Engineer: How does the starting nanobody sit on its target, an exosome protein from an unclassified Nitrosopumilus?

Target sequence: MNVVLEIGTKNYLDDLLCIKKHLSHMETLVGCHASYTLSEPSSKFGWTFFKLEFKSNLQISISEKFSDTLLKYQLNDESQTFAKFMGDYFLSRGCNVKINPVN

Starting nanobody: QVQLQESGGGVVGPGGSLRLACAFSGRTSSRFSVAWFRQTPGEERDFVAAILGSGGLKSYGDFVEGRFTITRDNAKNTVNLQMNFLKPEDTADYYCAAEDLDDDDEDARYWGQGTQVTVSS

A model of the two together, with the target as the first chain:
Amino acid sequence: MNVVLEIGTKNYLDDLLCIKKHLSHMETLVGCHASYTLSEPSSKFGWTFFKLEFKSNLQISISEKFSDTLLKYQLNDESQTFAKFMGDYFLSRGCNVKINPVN
Amino acid sequence: QVQLQESGGGVVGPGGSLRLACAFSGRTSSRFSVAWFRQTPGEERDFVAAILGSGGLKSYGDFVEGRFTITRDNAKNTVNLQMNFLKPEDTADYYCAAEDLDDDDEDARYWGQGTQVTVSS
Repeated sequence: MNVVLEIGTKNYLDDLLCIKKHLSHMETLVGCHASYTLSEPSSKFGWTFFKLEFKSNLQISISEKFSDTLLKYQLNDESQTFAKFMGDYFLSRGCNVKINPVN
Repeated sequence: QVQLQESGGGVVGPGGSLRLACAFSGRTSSRFSVAWFRQTPGEERDFVAAILGSGGLKSYGDFVEGRFTITRDNAKNTVNLQMNFLKPEDTADYYCAAEDLDDDDEDARYWGQGTQVTVSS
């Protein structure tokens, strides 16, 4: 089952480029290729939303690479934990986005 | 189609609390991004709070300053606005609005009829 995250932004063009850059970097770090998709954006009440879907190989590889960090989060479930981690990762890289799990 | 009905408005003293509800009929509220706006006579509607997207991202107007909380109640099919520490300047007509998460390139926005909140000394 692929993990889907919803990304919310007030600066879509800059944040999209930031997300793409750091997803490419993450794939290189964990040894994956072309293992995510980004949806078309949709705007609601002044926010822009798009979805980031991780193929299972990418989600698993990230979770294995960062297993110690993920254990420290200890959220309600694994989807929430993964979404929190990815949100913190993007924020630490300067991508000012809000991230929530869809599934 | 969807219809929105606000409730919970009324008269309260400064520092008081009110809980507004935006009831959905025809469709479930979870299919929508939902926002509350307020309006005083002669002014444009001001953004108050929103619960957005599939993930329920919450956004608040600056004047809220942590006093209001927006929530979705799937069991009652409502989107609620808890308003605490009310001030006279919070006096307004409060409206809920909804935009379908699955709309294409056009923003279809549905509005309720409004509920009056009056904060008087």

Analyst: Structures and binding effects alike are computed here, not measured. Numbering is sequential along each chain, not by an antibody scheme. Binder S33, A35, F37, L52, A97, E99 and R109 surround F45, on a target loop. CDR2 lies against target strands, touching W47, F49 and K98 and hydrogen-bonding to E6 through its backbone. In CDR3, the D100 backbone bonds to target K44.

Engineer: What do the binder mutations S54->H, S59->F and E99->M do?

Analyst: Predicted affinity increases. In CDR2, H54 keeps the backbone bond to target E6 and reaches V102, while F59 trades a hydrogen bond to target W47 for packing against W47, F49 and K98. In CDR3, M99 removes a charge beside target F45 and adds contact with K44. Extra nonpolar contact plausibly helps, though the credit can't be divided. This mutant becomes the parent.

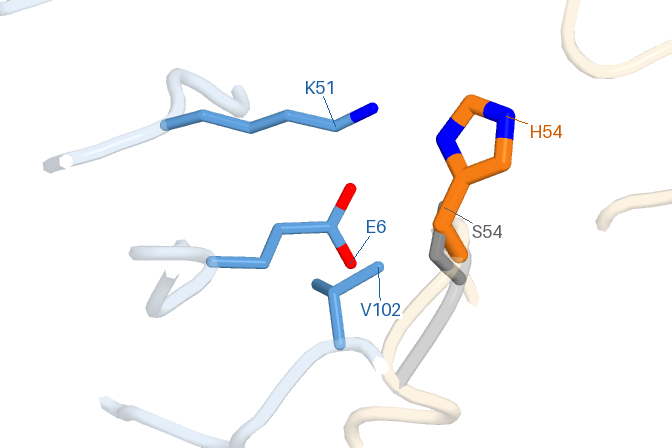
S54->H beside target E6, K51 and V102, with the old side chain gray, the new one orange and target residues blue. In every panel, a dashed line is a polar contact in that particular model; only those that persist from model to model count as bonds in the text.

Engineer: And A98->R with R109->K, in CDR3?

Analyst: Predicted affinity falls sharply. In the parent, A98 grazes target F45 and R109 rests against it. The mutant has no reliable pose, so crowding by arginine at 98 is only a guess.

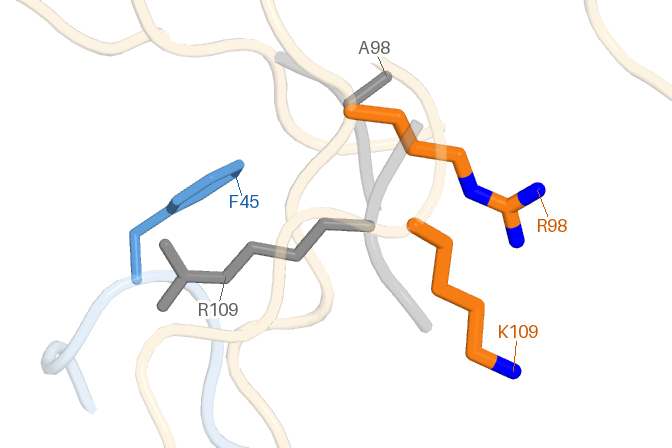
R109->K and A98->R near target F45, overlaid on the parent's pose.

Engineer: What about F59->A with A97->L?

Analyst: This is predicted to bind much worse, and its placement is uncertain. Alanine gives up the ring lying against target W47, F49 and K98, while leucine adds bulk where A97 meets target F45. Either could be responsible.

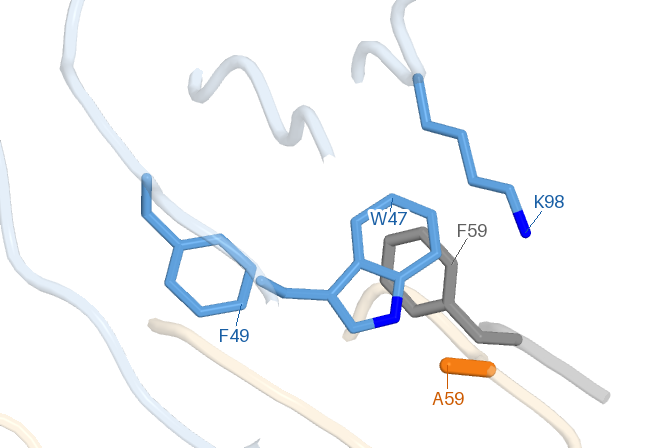
F59->A with target W47, F49 and K98.

Engineer: How does G55->Y with A98->S fare?

Analyst: Predicted affinity is far lower, with no dependable pose. The parent's G55 backbone bonds to target E6 and N100, where tyrosine might not fit, but the change at 98, near target F45, could also matter.

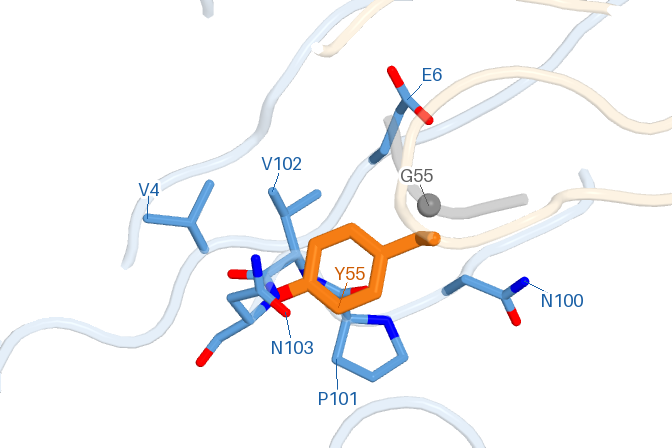
G55->Y near target E6, N100 and V102, overlaid on the parent's pose.

Engineer: Suppose we combine A35->V, D100->T and D104->R.

Analyst: Predicted affinity decreases steeply, leaving the pose unresolved. Valine enlarges CDR1's A35, which touches target F45. The other mutations remove negative charges near target K44, and arginine could repel that lysine. Their effects can't be separated.

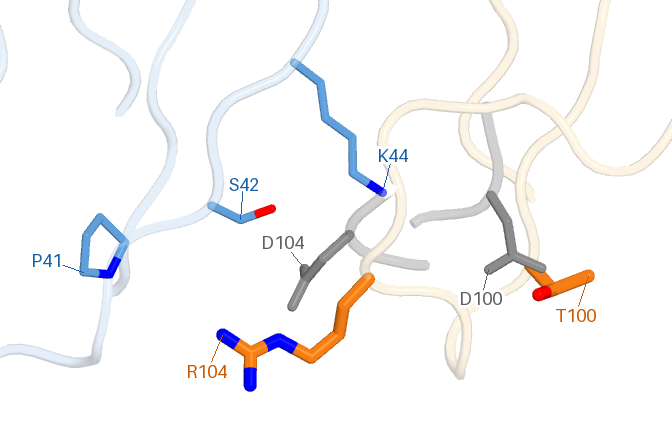
D104->R and D100->T with target P41, S42 and K44.

Engineer: What does A98->S do alone?

Analyst: Even alone, it is predicted to bind far worse, with no trustworthy pose. A98 only brushes target F45, so contacts don't explain this; it may support the shape of CDR3. The G55->Y mutant therefore says little about tyrosine.

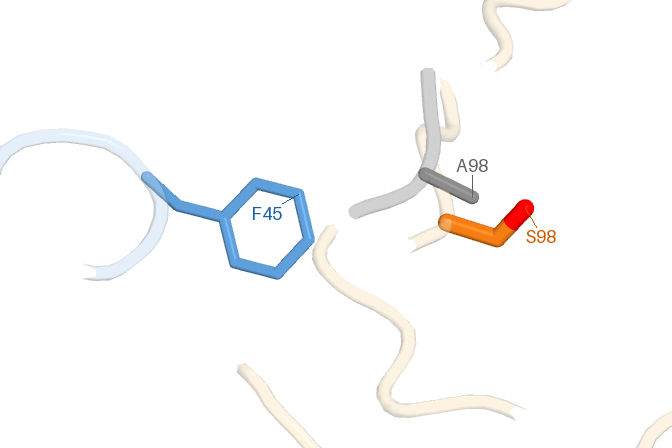
A98->S beside target F45.

Engineer: And F59->K, D104->V and E106->I together?

Analyst: Predicted affinity is much lower, and no clear pose emerges. Lysine puts a positive charge near target K98, while CDR3 loses acidic residues beside target S42, S43 and K44. The charge shift may be unfavorable, but no mutation is isolated.

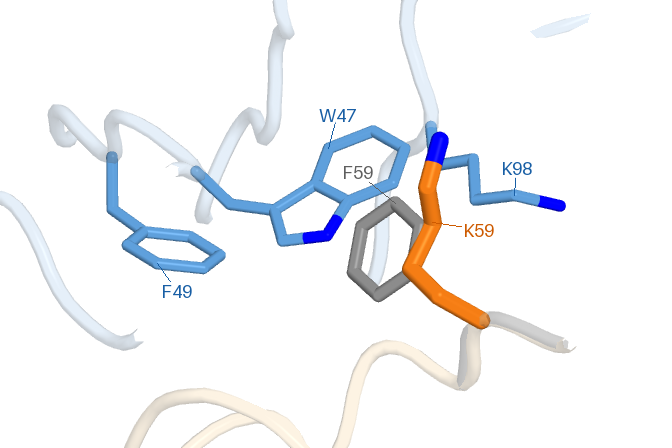
F59->K near target W47, F49 and K98, overlaid on the parent's pose.

Engineer: What if only F59->S is made, restoring the serine?

Analyst: Predicted affinity is about unchanged. Serine only skims target W47, and binder G55 loses its backbone bonds. Perhaps in compensation, binder L57 regains W47 and binder D102 forms a salt bridge with target K51. The ring is dispensable in this parent, so its loss alone hardly explains the alanine and lysine mutants. We keep F59.

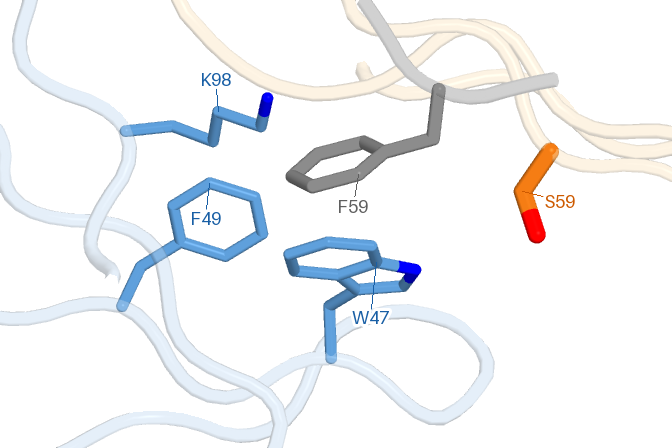
F59->S with target W47, F49 and K98.

Engineer: How about G55->A with L57->F, in CDR2?

Analyst: The pair is predicted to bind better. A55 keeps the backbone bond to target E6, loses the one to N100, and packs against both residues. F57 retains leucine's contacts with target F49, K98, I99 and N100 and extends to E6. Together they seem to cover the strands more fully, and this becomes the parent.

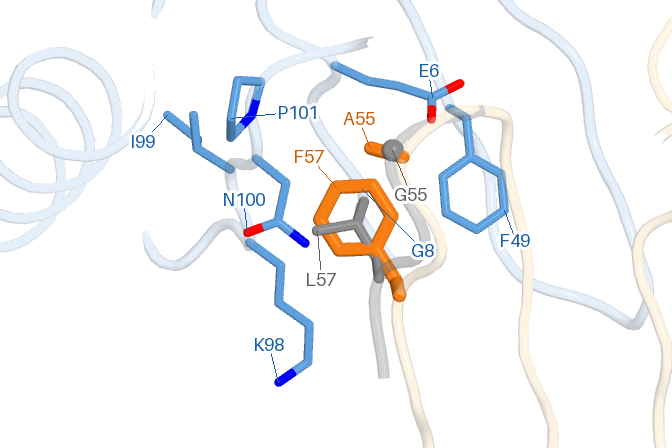
L57->F and G55->A with target residues including E6, F49, K98 and N100.

Engineer: What happens with A35->F?

Analyst: Predicted affinity drops heavily, and the pose becomes unreliable. A35 lines the pocket for target F45, so a ring there probably takes the space F45 needs. That would also fit the earlier mutant containing valine.

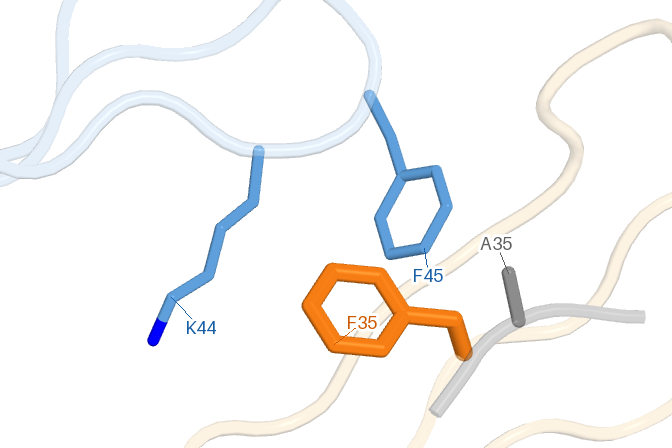
A35->F with target K44 and F45.

Engineer: And G56->N, in CDR2?

Analyst: Predicted affinity is higher. Glycine has no lasting target contact, and asparagine only brushes target N100, but neighboring A55 recovers its backbone bond to N100. The benefit may be indirect, through loop shape. N56 joins the parent.

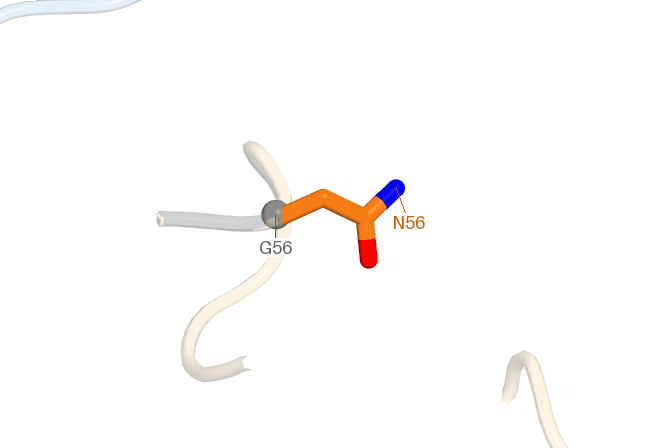
G56->N, with no target residue close enough to draw.

Engineer: What about A55->P with F59->Y?

Analyst: That mutant is predicted to bind much worse and lacks a credible pose. Proline has no backbone NH and restricts the loop, which could disrupt A55's bonds to target E6 and N100. Tyrosine adds a hydroxyl near target W47, F49 and K98, and may contribute too.

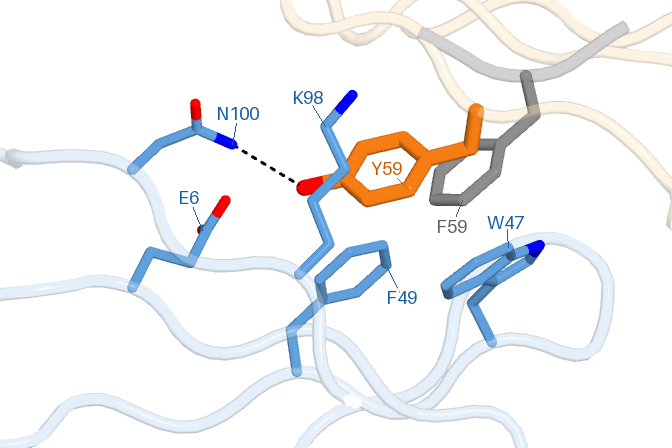
F59->Y with target E6, W47, F49, K98 and N100.

Engineer: Does S29->A in CDR1 change anything?

Analyst: Predicted affinity stays about level. Neither residue makes steady contact with the target. Binder H54 picks up a hydrogen bond to target K51 without evident benefit, and the parent stands.

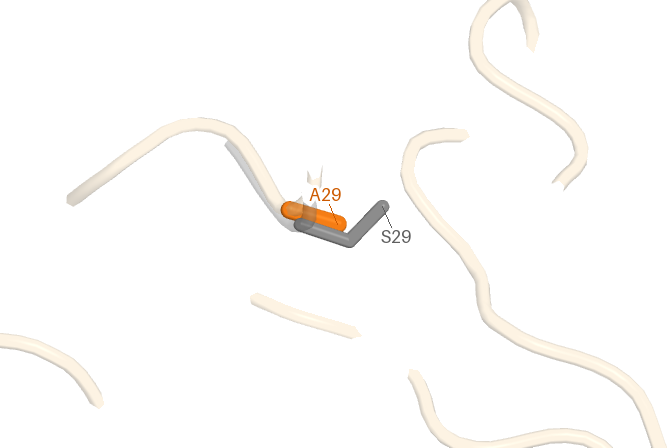
S29->A, with no target residue within drawing range.

Engineer: How do S33->F, F57->H and D100->S fare together?

Analyst: Predicted affinity decreases greatly, with no well-defined pose. Phenylalanine could crowd target K44 and F45, which S33 touches. Histidine makes F57's broad contact with the strands more polar, and serine removes a charge near K44. Any of these might matter.

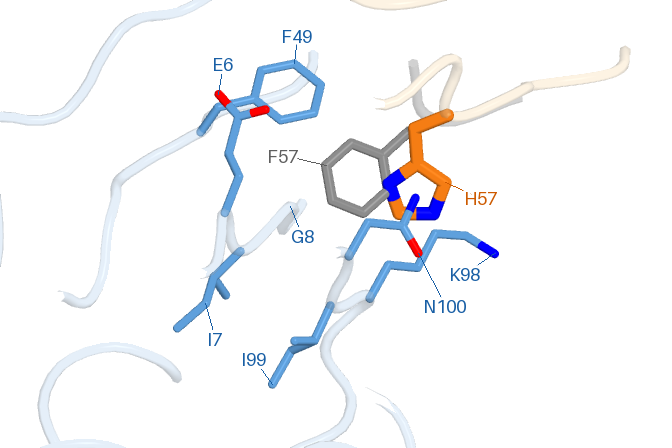
F57->H near target E6, I7, F49, K98 and N100, overlaid on the parent's pose.

Engineer: And K58->L?

Analyst: It is predicted to bind about as well. Although it lies between binder F57 and F59, neither lysine nor leucine engages the target steadily. K58 stays.

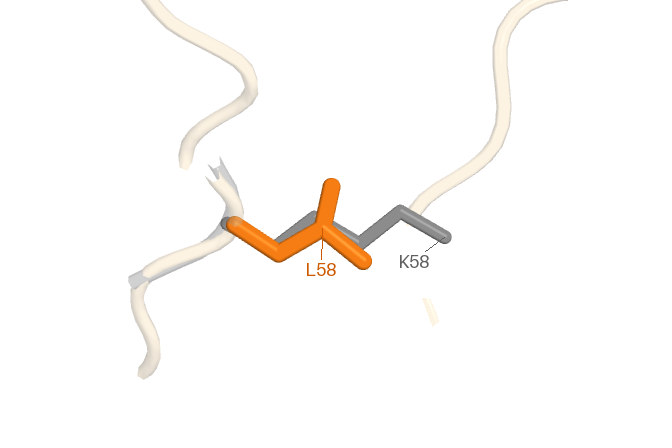
K58->L, with no target residue near enough to show.

Engineer: What comes of S33->T with G53->S?

Analyst: Predicted affinity is far lower, and the placement is doubtful. S33 sits against target K44 and F45, while G53 in CDR2 grazes target E6 and F49. Both grow slightly, so tight space or a backbone that needs glycine could be the cause.

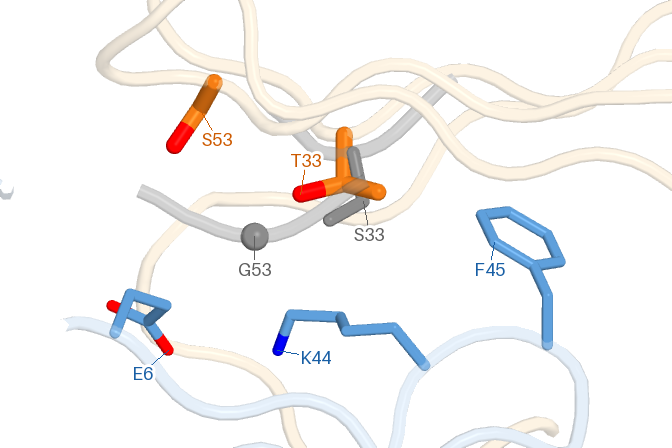
S33->T and G53->S with target E6, K44 and F45.

Engineer: What about V34->I with F59->I?

Analyst: Predicted affinity decreases substantially. In CDR1, I34 brushes target F45 just as valine does. I59 keeps target W47 and K98 but loses F49. Since serine at 59 is tolerated in an earlier parent, that lost contact is an incomplete explanation.

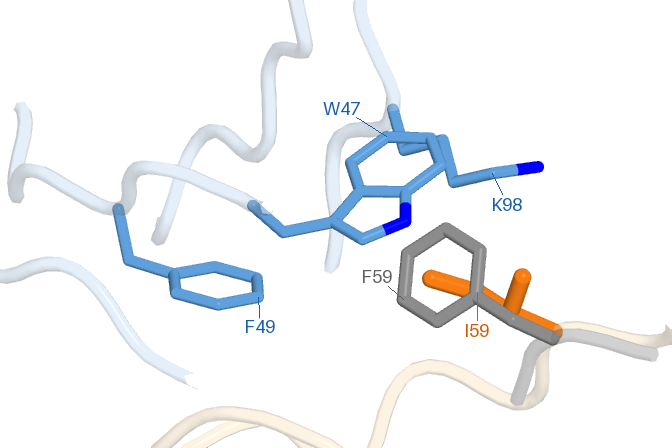
F59->I with target W47, F49 and K98.

Engineer: And E106->P, in CDR3?

Analyst: Predicted affinity holds roughly steady. E106 touches and hydrogen-bonds to target S43, while proline makes no lasting contact, suggesting that this interaction adds little. The parent keeps E106.

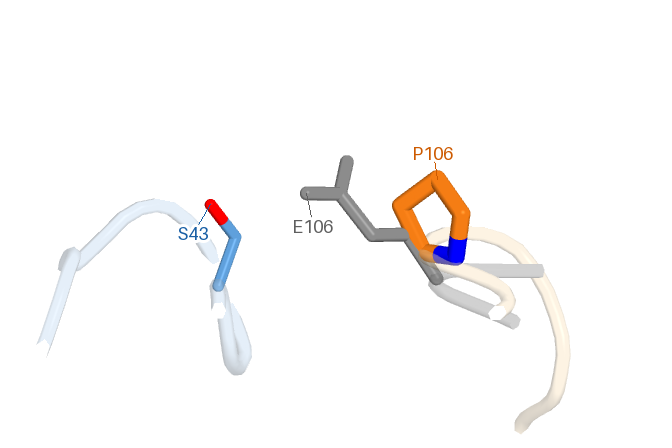
E106->P beside target S43.

Engineer: Which design is best overall?

Analyst: The one carrying S54->H, G55->A, G56->N, L57->F, S59->F and E99->M. Its modelled interface is confident, and its predicted affinity is far higher than the starting design's.

Final nanobody: QVQLQESGGGVVGPGGSLRLACAFSGRTSSRFSVAWFRQTPGEERDFVAAILGHANFKFYGDFVEGRFTITRDNAKNTVNLQMNFLKPEDTADYYCAAMDLDDDDEDARYWGQGTQVTVSS

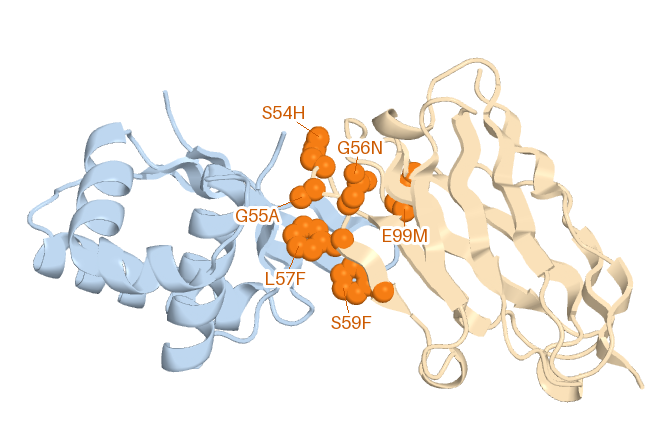
The final complex, with the target pale blue, the binder pale orange and side chains that differ from the start as orange spheres.

Engineer: So what does this target want from a binder?

Analyst: The predictions favor a pocket for target F45, with small residues at binder 33, 35 and 97 and larger F37, L52, M99 and R109 around them. Along the target strands, they favor H54 and A55 making backbone bonds to E6, A55 also bonding to N100, asparagine at 56, and an aromatic ring at 57. F59 covers target W47, F49 and K98, though serine can serve in an earlier parent. The backbones of binder D100 and D103 hold target K44.

The clearest things to avoid are bulk at 35 and serine in place of A98. Proline at 55, larger residues at 33, 53 or 97, and loss of CDR3's aspartates are suspect, but only from combined mutations. Positions 29, 58 and 106 tolerate the substitutions tried, with no predicted gain.